# Fitting a nanobody to an HPt domain-containing protein

A lone histidine supplies the only aromatic ring in a site otherwise made of leucines, acidic side chains, glycines and a few neutral polar residues. The site belongs to our target, an HPt domain-containing protein from Desulfatirhabdium butyrativorans, and the binder is a 112-residue nanobody.

Target sequence: MDFKTIAGNLGLDEEDIVEVAQLFIQTAPGELEKLAQAQRNMDAKLAAEAAHSIKGSSSTLGLDETAKLAQIVVKQGREKDLEGLKSSLPRLIQELQHTVASLSQQIKDRTG

Starting nanobody: EVQLVESGGGLVQAGGSLRLSCVASGIIIEKRLLAWYRQPPGNERDWVATIGRRGTLYADSVKGRFTVSRDNAKNTLYLQMNSLEPEDTATYYCWDFKEKIWGQGTLVTVSS

Co-folded model of the target and the binder:
């Protein structure tokens, strides 16, 4: 989903959306590291905490699929559903990596 | 020099209301991209709301309960918080996307 569509859906200017997206990209590596650590250690609490932050930041950009996956991890982490987390953590990690790459490319395309 | 100073925090009962202020200096807040974040005890800062040139966005957890506004004459950003819940307990910060600067924060404690 491009910045023009995001801006239209949220009622913000494209310039505002670019600034929000830059913050999302800047903070994503820290959240990815927390998710990877939670996956390695099967740390349900850390998983829920990192996913909660991802849900919040992805919602600011209307990134519904990222936010939905993040909410699944939040719920599973809070319930200590370790079996669910085995499948959902890798999915969220992959989705977040894809989202960051997509937003990064769109920023490059705008500045030429 | 850009400076953001938050105030208005305190202790409030669940179901109560508070209004937070963020007074800006060194910038003019009219049409500026600004946000409220909060940091629950022992956790990361979470996005709460963003106000842009012509629109506002809210985290799902606060939609319908919190309202962001600005008073251009006082160069002040407000966060009106209604129907407060214990989960809203946090230090609240305002954030300027352009200068990438935080205020000092104001503590909100919501008791049951």
């Amino acid at each position: 989903m491009d910045f023009k569509t995001i801006a239209g859906n949220l009622g913000l200017d494209e310039e505002d959306i670019v600034e929000v997206a830059q913050l999302f990209i800047q903070t994503a590596p820290g959240e990815l590291e927390k998710l990877a650590q939670a996956q390695r250690n099967m740390d349900a609490k850390l998983a829920a905490e990192a996913a909660h932050s991802i849900k919040g930041s992805s919602s600011t950009l209307g990134l519904d699929e990222t936010a939905k996956l993040a909410q699944i991890v939040v719920k599973q982490g809070r319930e200590k559903d370790l079996e669910g987390l085995k499948s959902s953590l890798p999915r969220l990690i992959q989705e977040l990596q894809h989202t960051v790459a997509s937003l990064s490319q769109q920023i490059k395309d705008r500045t030429g | 020099e850009v400076q953001l100073v938050e105030s208005g925090g305190g202790l409030v009962q669940a179901g109560g209301s508070l209004r937070l202020s963020c007074v800006a200096s060194g910038i003019i807040i009219e049409k500026r991209l600004l946000a409220w974040y909060r940091q629950p005890p022992g956790n990361e800062r979470d996005w709460v709301a963003t106000i842009g040139r012509r629109g506002t966005l809210y985290a799902d957890s606060v939609k319908g309960r919190f309202t962001v506004s600005r008073d251009n004459a006082k160069n002040t950003l407000y966060l009106q918080m209604n129907s407060l819940e214990p989960e809203d307990t946090a230090t609240y910060y305002c954030w300027d996307f352009k200068e990438k600067i935080w205020g000092q924060g104001t503590l909100v404690t919501v008791s049951s």

Every structure here is predicted, and every effect on binding is computed from those structures rather than measured. Numbering runs sequentially along each chain and follows no antibody scheme. Each round mutates the baseline, meaning the best design so far.

## Round 1: Leu33 to Asn and Arg54 to Asn

The starting nanobody has no reliable placement on the target, so we cannot assign contacts to its Leu33, in CDR1, or Arg54, in CDR2. What happens when both become small amides?

Result: The pair gives a predicted loss. The placement stays uncertain, leaving no contacts to explain why.

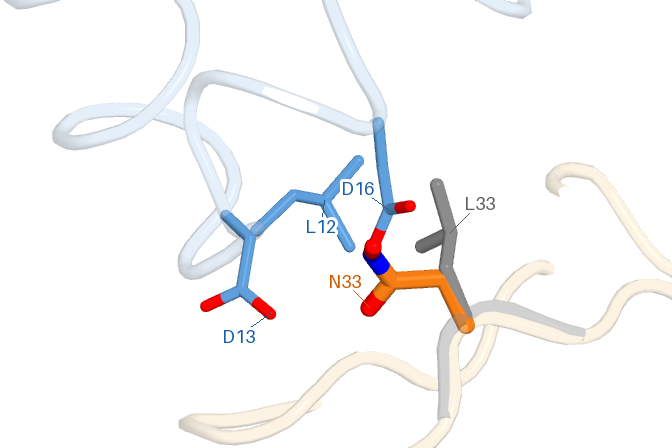
Leu33 to Asn near target Leu12, Asp13 and Asp16, with the old side chain in gray overlaid on the new pose, the new one in orange and target residues in blue. Throughout, dashed lines are the polar contacts of just the one model drawn; the text goes by what most predictions agree on, which may be fewer bonds.

## Round 2: Leu33 to Val and Gly55 to Ala

Neither binder residue has a known partner. What if position 33 shrinks but stays hydrophobic, while Gly55 in CDR2 gains a methyl group?

Result: By the model, this variant is less likely to bind. It too lacks a dependable pose.

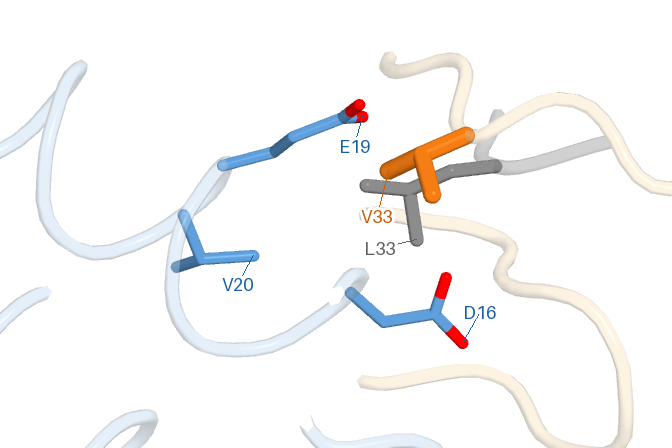
Leu33 to Val beside target Asp16, Glu19 and Val20.

## Round 3: Gly55 to Pro and Leu57 to Val

Contacts are unknown for both of these CDR2 residues. Does it help to restrict the backbone with proline and shorten the nearby leucine?

Result: The outcome is a predicted loss, with no trustworthy structure to assign it to either mutation.

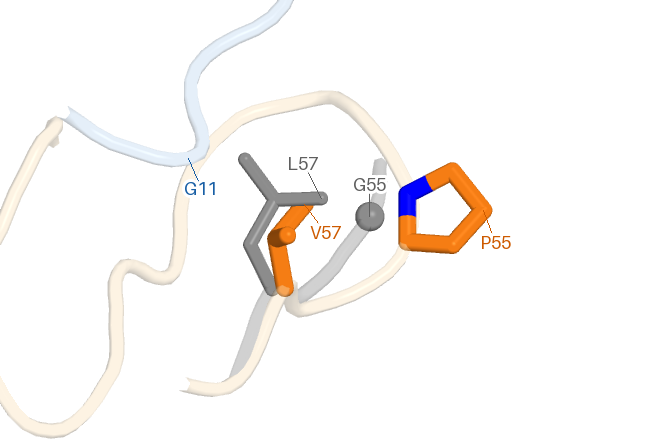
Gly55 to Pro and Leu57 to Val near target Gly11, with the old binder overlaid on the new pose.

## Round 4: Leu33 to Thr

The binder's Leu33 still has no defined neighbors on the target. How does a smaller side chain with a hydroxyl fare?

Result: Binding becomes less likely, by the model, and the docking remains unresolved.

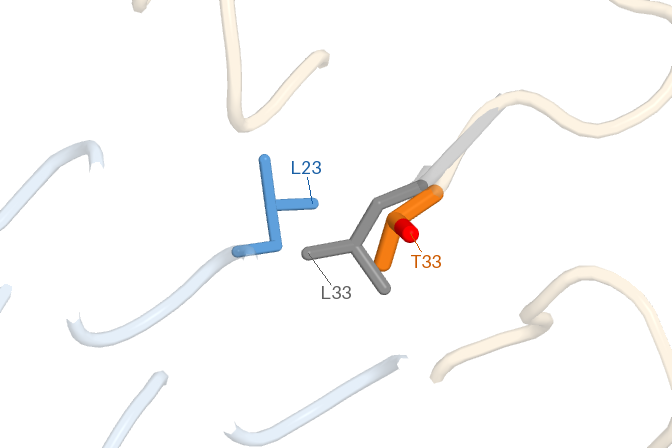
Leu33 to Thr near target Leu23, with the old binder overlaid on the new pose.

## Round 5: Phe97 to Ile

Phe97 sits in the binder's CDR3, with no established contacts. What comes of trading its ring for a branched aliphatic group?

Result: The prediction is essentially unchanged, and the starting design remains the baseline. Comparing two uncertain poses says little about this position.

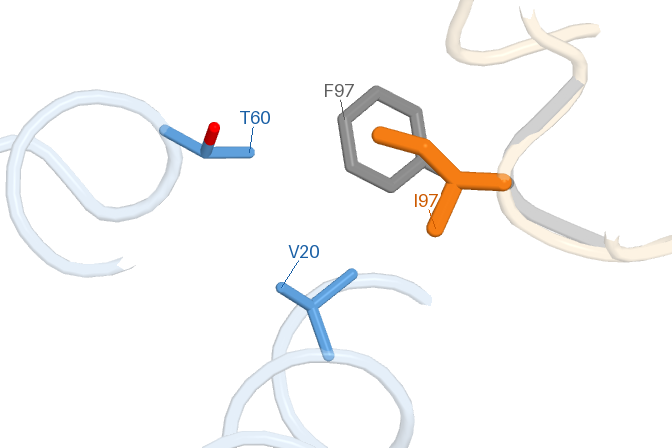
Phe97 to Ile near target Val20 and Thr60, with the old binder overlaid on the new pose.

## Round 6: Leu57 to Phe

Leu57 in CDR2 likewise has no assignable partner. What does a larger, flatter hydrophobic group do here?

Result: The predicted gain is large, and this variant becomes the baseline. The nanobody now takes a credible pose, with its Phe57 against target Leu10 and Gly62. The ring plausibly covers more of this surface than leucine can, and glycine's lack of a side chain allows a close approach.

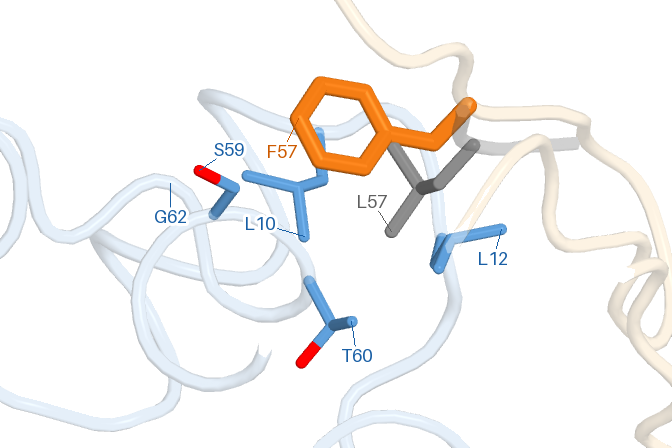
Leu57 to Phe among target Leu10, Leu12, Ser59, Thr60 and Gly62.

## Round 7: Gly52 to Ile

In the new baseline, Gly52 of CDR2 grazes target Leu12 and Asp16. What if it carries a bulky hydrophobic side chain?

Result: The modelled interface deteriorates sharply, and the pose becomes unreliable. There may be no room for isoleucine, or the loop may need glycine's backbone freedom.

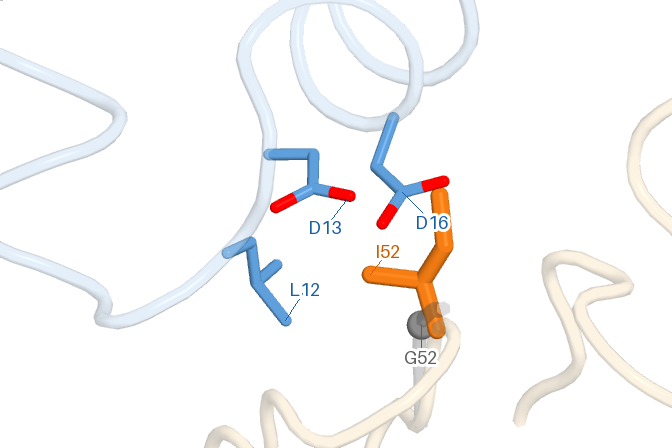
Gly52 to Ile overlaid on the baseline pose, near target Leu12, Asp13 and Asp16.

## Round 8: Lys98 to Tyr

Lys98 in CDR3 makes only glancing contact with target Glu19. How does a neutral aromatic residue compare?

Result: The model makes binding far less likely and no longer settles on a placement. Lysine's positive charge may matter near this acidic surface even without close contact.

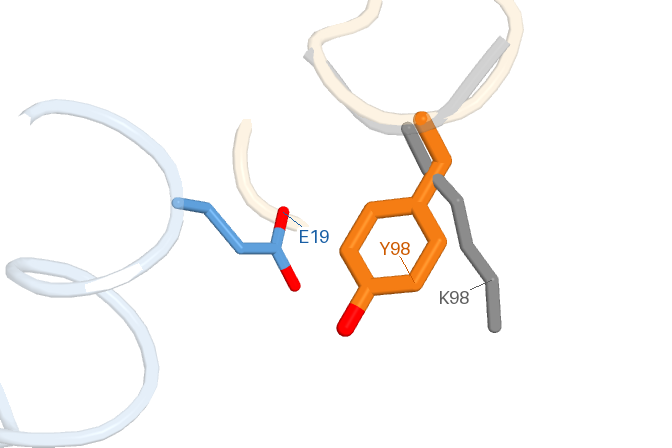
Lys98 to Tyr overlaid on the baseline pose, beside target Glu19.

## Round 9: Thr50 to Arg

Thr50 in CDR2 lightly brushes target Leu12. What does a long, positively charged side chain bring?

Result: It brings a large predicted loss and an uncertain pose. Although the site is acidic, the neighbor here is a leucine, which probably suits neither arginine's bulk nor its charge.

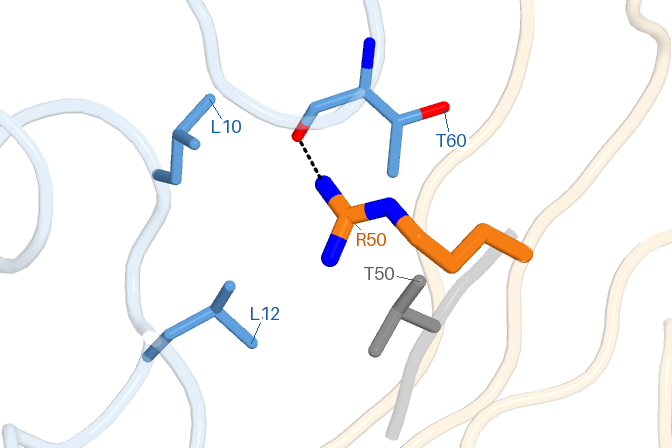
Thr50 to Arg near target Leu10, Leu12 and Thr60.

## Round 10: Phe97 to Met

The binder's Phe97 now rests against Val20 and Leu23 on a target helix. How does flexible methionine suit that hydrophobic patch?

Result: The variant is much less likely to bind, by the model, and cannot be placed reliably. Hydrophobic character alone seems insufficient; a rigid, flat face may matter.

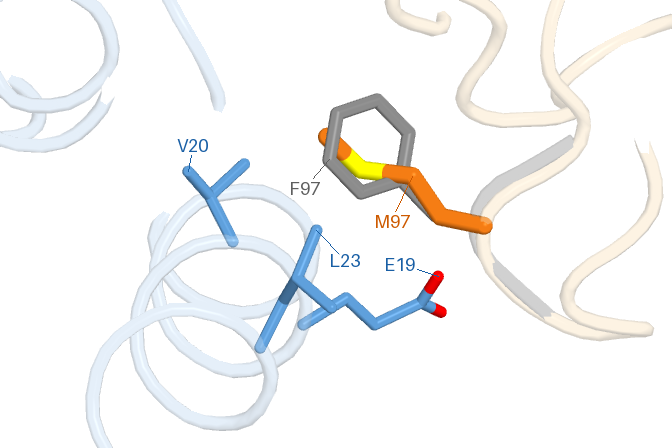
Phe97 to Met overlaid on the baseline pose, near target Glu19, Val20 and Leu23.

## Round 11: Arg54 to Leu and Phe57 to Lys

Binder Arg54 forms a salt bridge with target Asp13, while binder Phe57 lies against target Leu10 and Gly62. What if the charged and hydrophobic roles change places?

Result: A large predicted loss follows, with no dependable pose. Removing the salt bridge, the ring or both could be responsible.

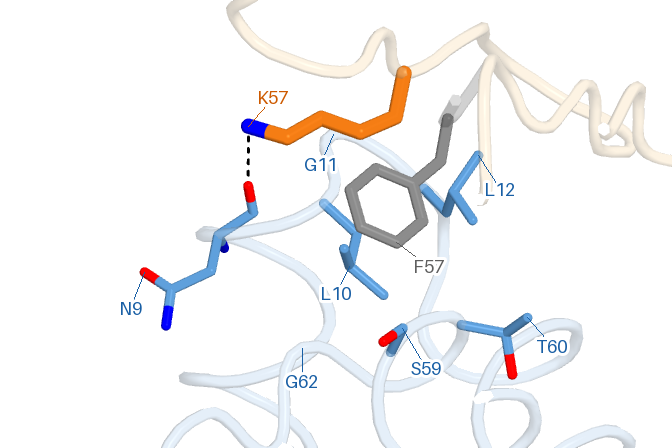
Phe57 to Lys near target Leu10, Leu12, Thr60 and Gly62.

## Round 12: Leu33 to Val

Binder Leu33 now lies against target Asp16 and Glu19. Does shortening it matter?

Result: The prediction holds about level, so the baseline keeps leucine. Val33 touches Asp16 but not Glu19, and binder Arg53 stops packing against target Asp13. Those lost contacts appear to contribute little.

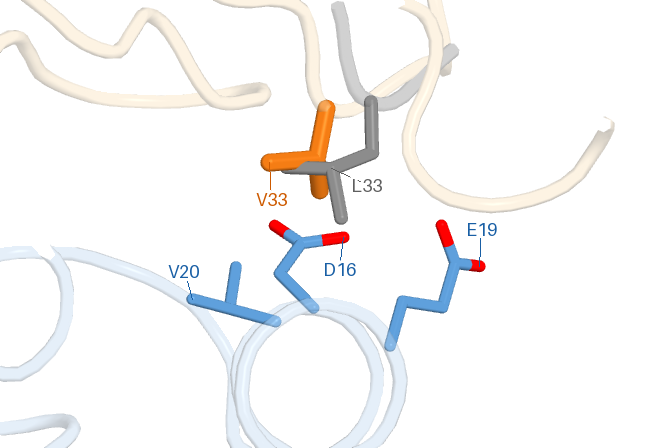
Leu33 to Val beside target Asp16, Glu19 and Val20.

## Round 13: Phe97 to Leu

Consider again the binder's Phe97, on target Val20 and Leu23. What happens with leucine, which is branched and less flexible than methionine?

Result: The modelled interface deteriorates greatly, and the docking becomes doubtful. As with methionine, the missing ring is a likely cause. Isoleucine's neutral showing in round 5 comes from a design with no settled pose to lose.

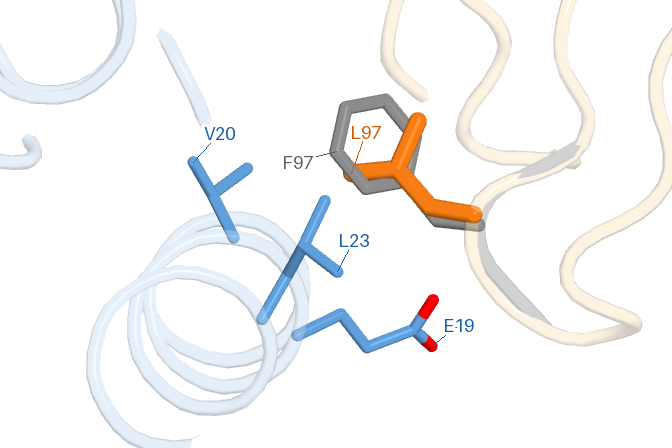
Phe97 to Leu overlaid on the baseline pose, near target Glu19, Val20 and Leu23.

## Round 14: Phe97 to Tyr

What if the same binder ring, lying on target Val20 and Leu23, acquires a hydroxyl?

Result: This is a predicted gain, and Tyr97 joins the baseline. It keeps both hydrophobic partners, supporting the idea that this patch prefers an aromatic face. No new hydrogen bond appears, so the contacts do not explain its advantage over phenylalanine.

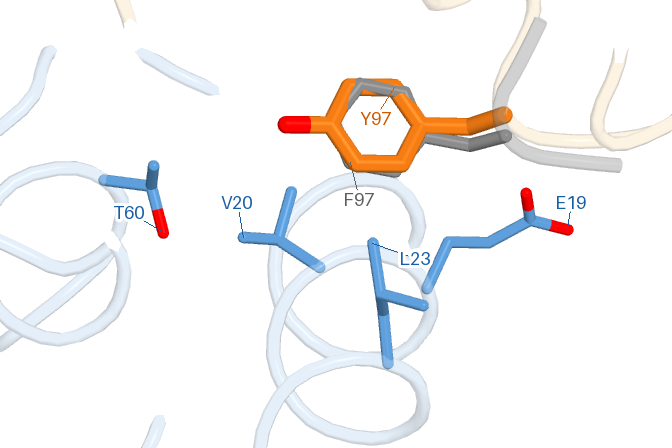
Phe97 to Tyr among target Glu19, Val20, Leu23 and Thr60.

## Round 15: Gly52 to Arg

Binder Gly52 sits just within reach of target Leu12 and Asp16. How does a positive side chain fare so near an aspartate?

Result: By the model, binding is far less likely, and no clear pose survives. Isoleucine and arginine differ chemically yet both lose here, suggesting a constraint of space or backbone shape.

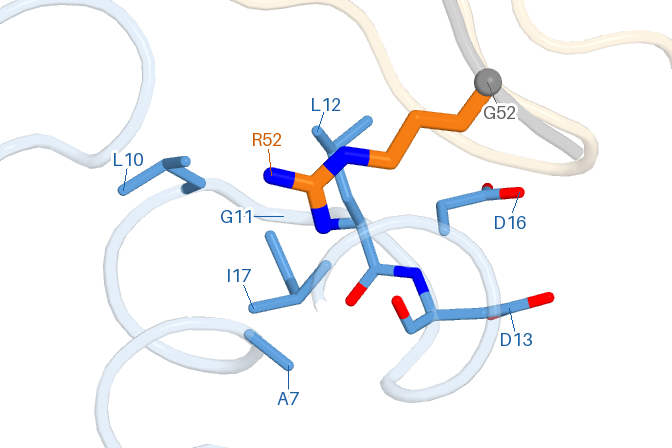
Gly52 to Arg overlaid on the baseline pose, near target Leu10, Leu12, Asp13 and Asp16.

## Round 16: Leu33 to Thr and Arg54 to Ser

Binder Leu33 contacts target Asp16 and Glu19, and binder Arg54 pairs its charge with target Asp13. What if both become small hydroxyl-bearing residues?

Result: The modelled interface improves, and both mutations enter the baseline. Thr33 packs against Asp16 and hydrogen-bonds to it, while Ser54 hydrogen-bonds to Asp13. Elsewhere, binder Arg53 moves its salt bridge from target Asp13 to Asp16, and binder Phe57 exchanges target Gly62 for Leu12.

Hydroxyls are good donors to carboxylates, and the smaller residues may let the loops settle differently. Neither mutation can take the credit alone. Thr33 gives a predicted loss in round 4, so any benefit from it presumably depends on Ser54 or on the mutations already adopted.

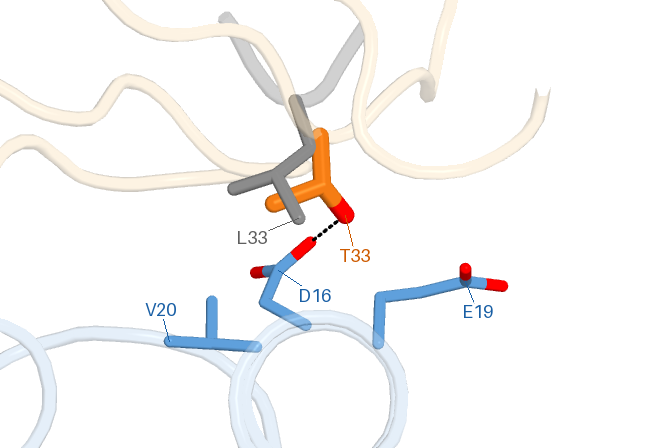
Leu33 to Thr beside target Asp16, Glu19 and Val20.

## What does this target want from a binder?

The best design overall comes from round 16 and combines Leu33 to Thr, Arg54 to Ser, Leu57 to Phe and Phe97 to Tyr. By the model, it is far more likely to bind than the start, and its interface is confidently predicted.

Final nanobody: EVQLVESGGGLVQAGGSLRLSCVASGIIIEKRTLAWYRQPPGNERDWVATIGRSGTFYADSVKGRFTVSRDNAKNTLYLQMNSLEPEDTATYYCWDYKEKIWGQGTLVTVSS

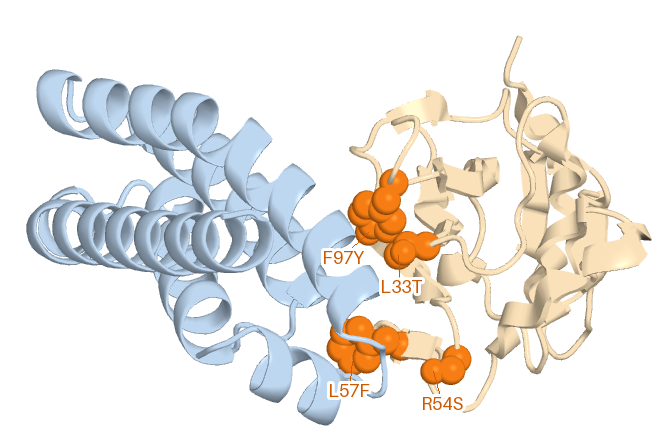
The whole final complex, with the target in pale blue, the binder in pale orange and side chains that differ from the start as orange spheres.

The predictions favor aromatic rings on the target's hydrophobic patches. Binder Phe57 covers target Leu10 and Leu12, while binder Tyr97, preferred over phenylalanine, lies on target Glu19, Val20 and Leu23. The binder's Trp95 also meets target Leu23, and its framework Trp47 rests on target Ser59 and Thr60, though no round tests these tryptophans.

At the acidic stretch, the predictions favor small hydrogen-bond donors together at binder positions 33 and 54, facing target Asp16 and Asp13. Beside them, binder Arg53 touches target Glu15 and holds Asp16 through a salt bridge and a backbone hydrogen bond.

They also favor keeping the binder's Thr50, Gly52 and Lys98, however light their contacts look. The changes to avoid, by the model, are bulk at position 52, arginine at 50, tyrosine at 98, and methionine or leucine in place of the ring at 97.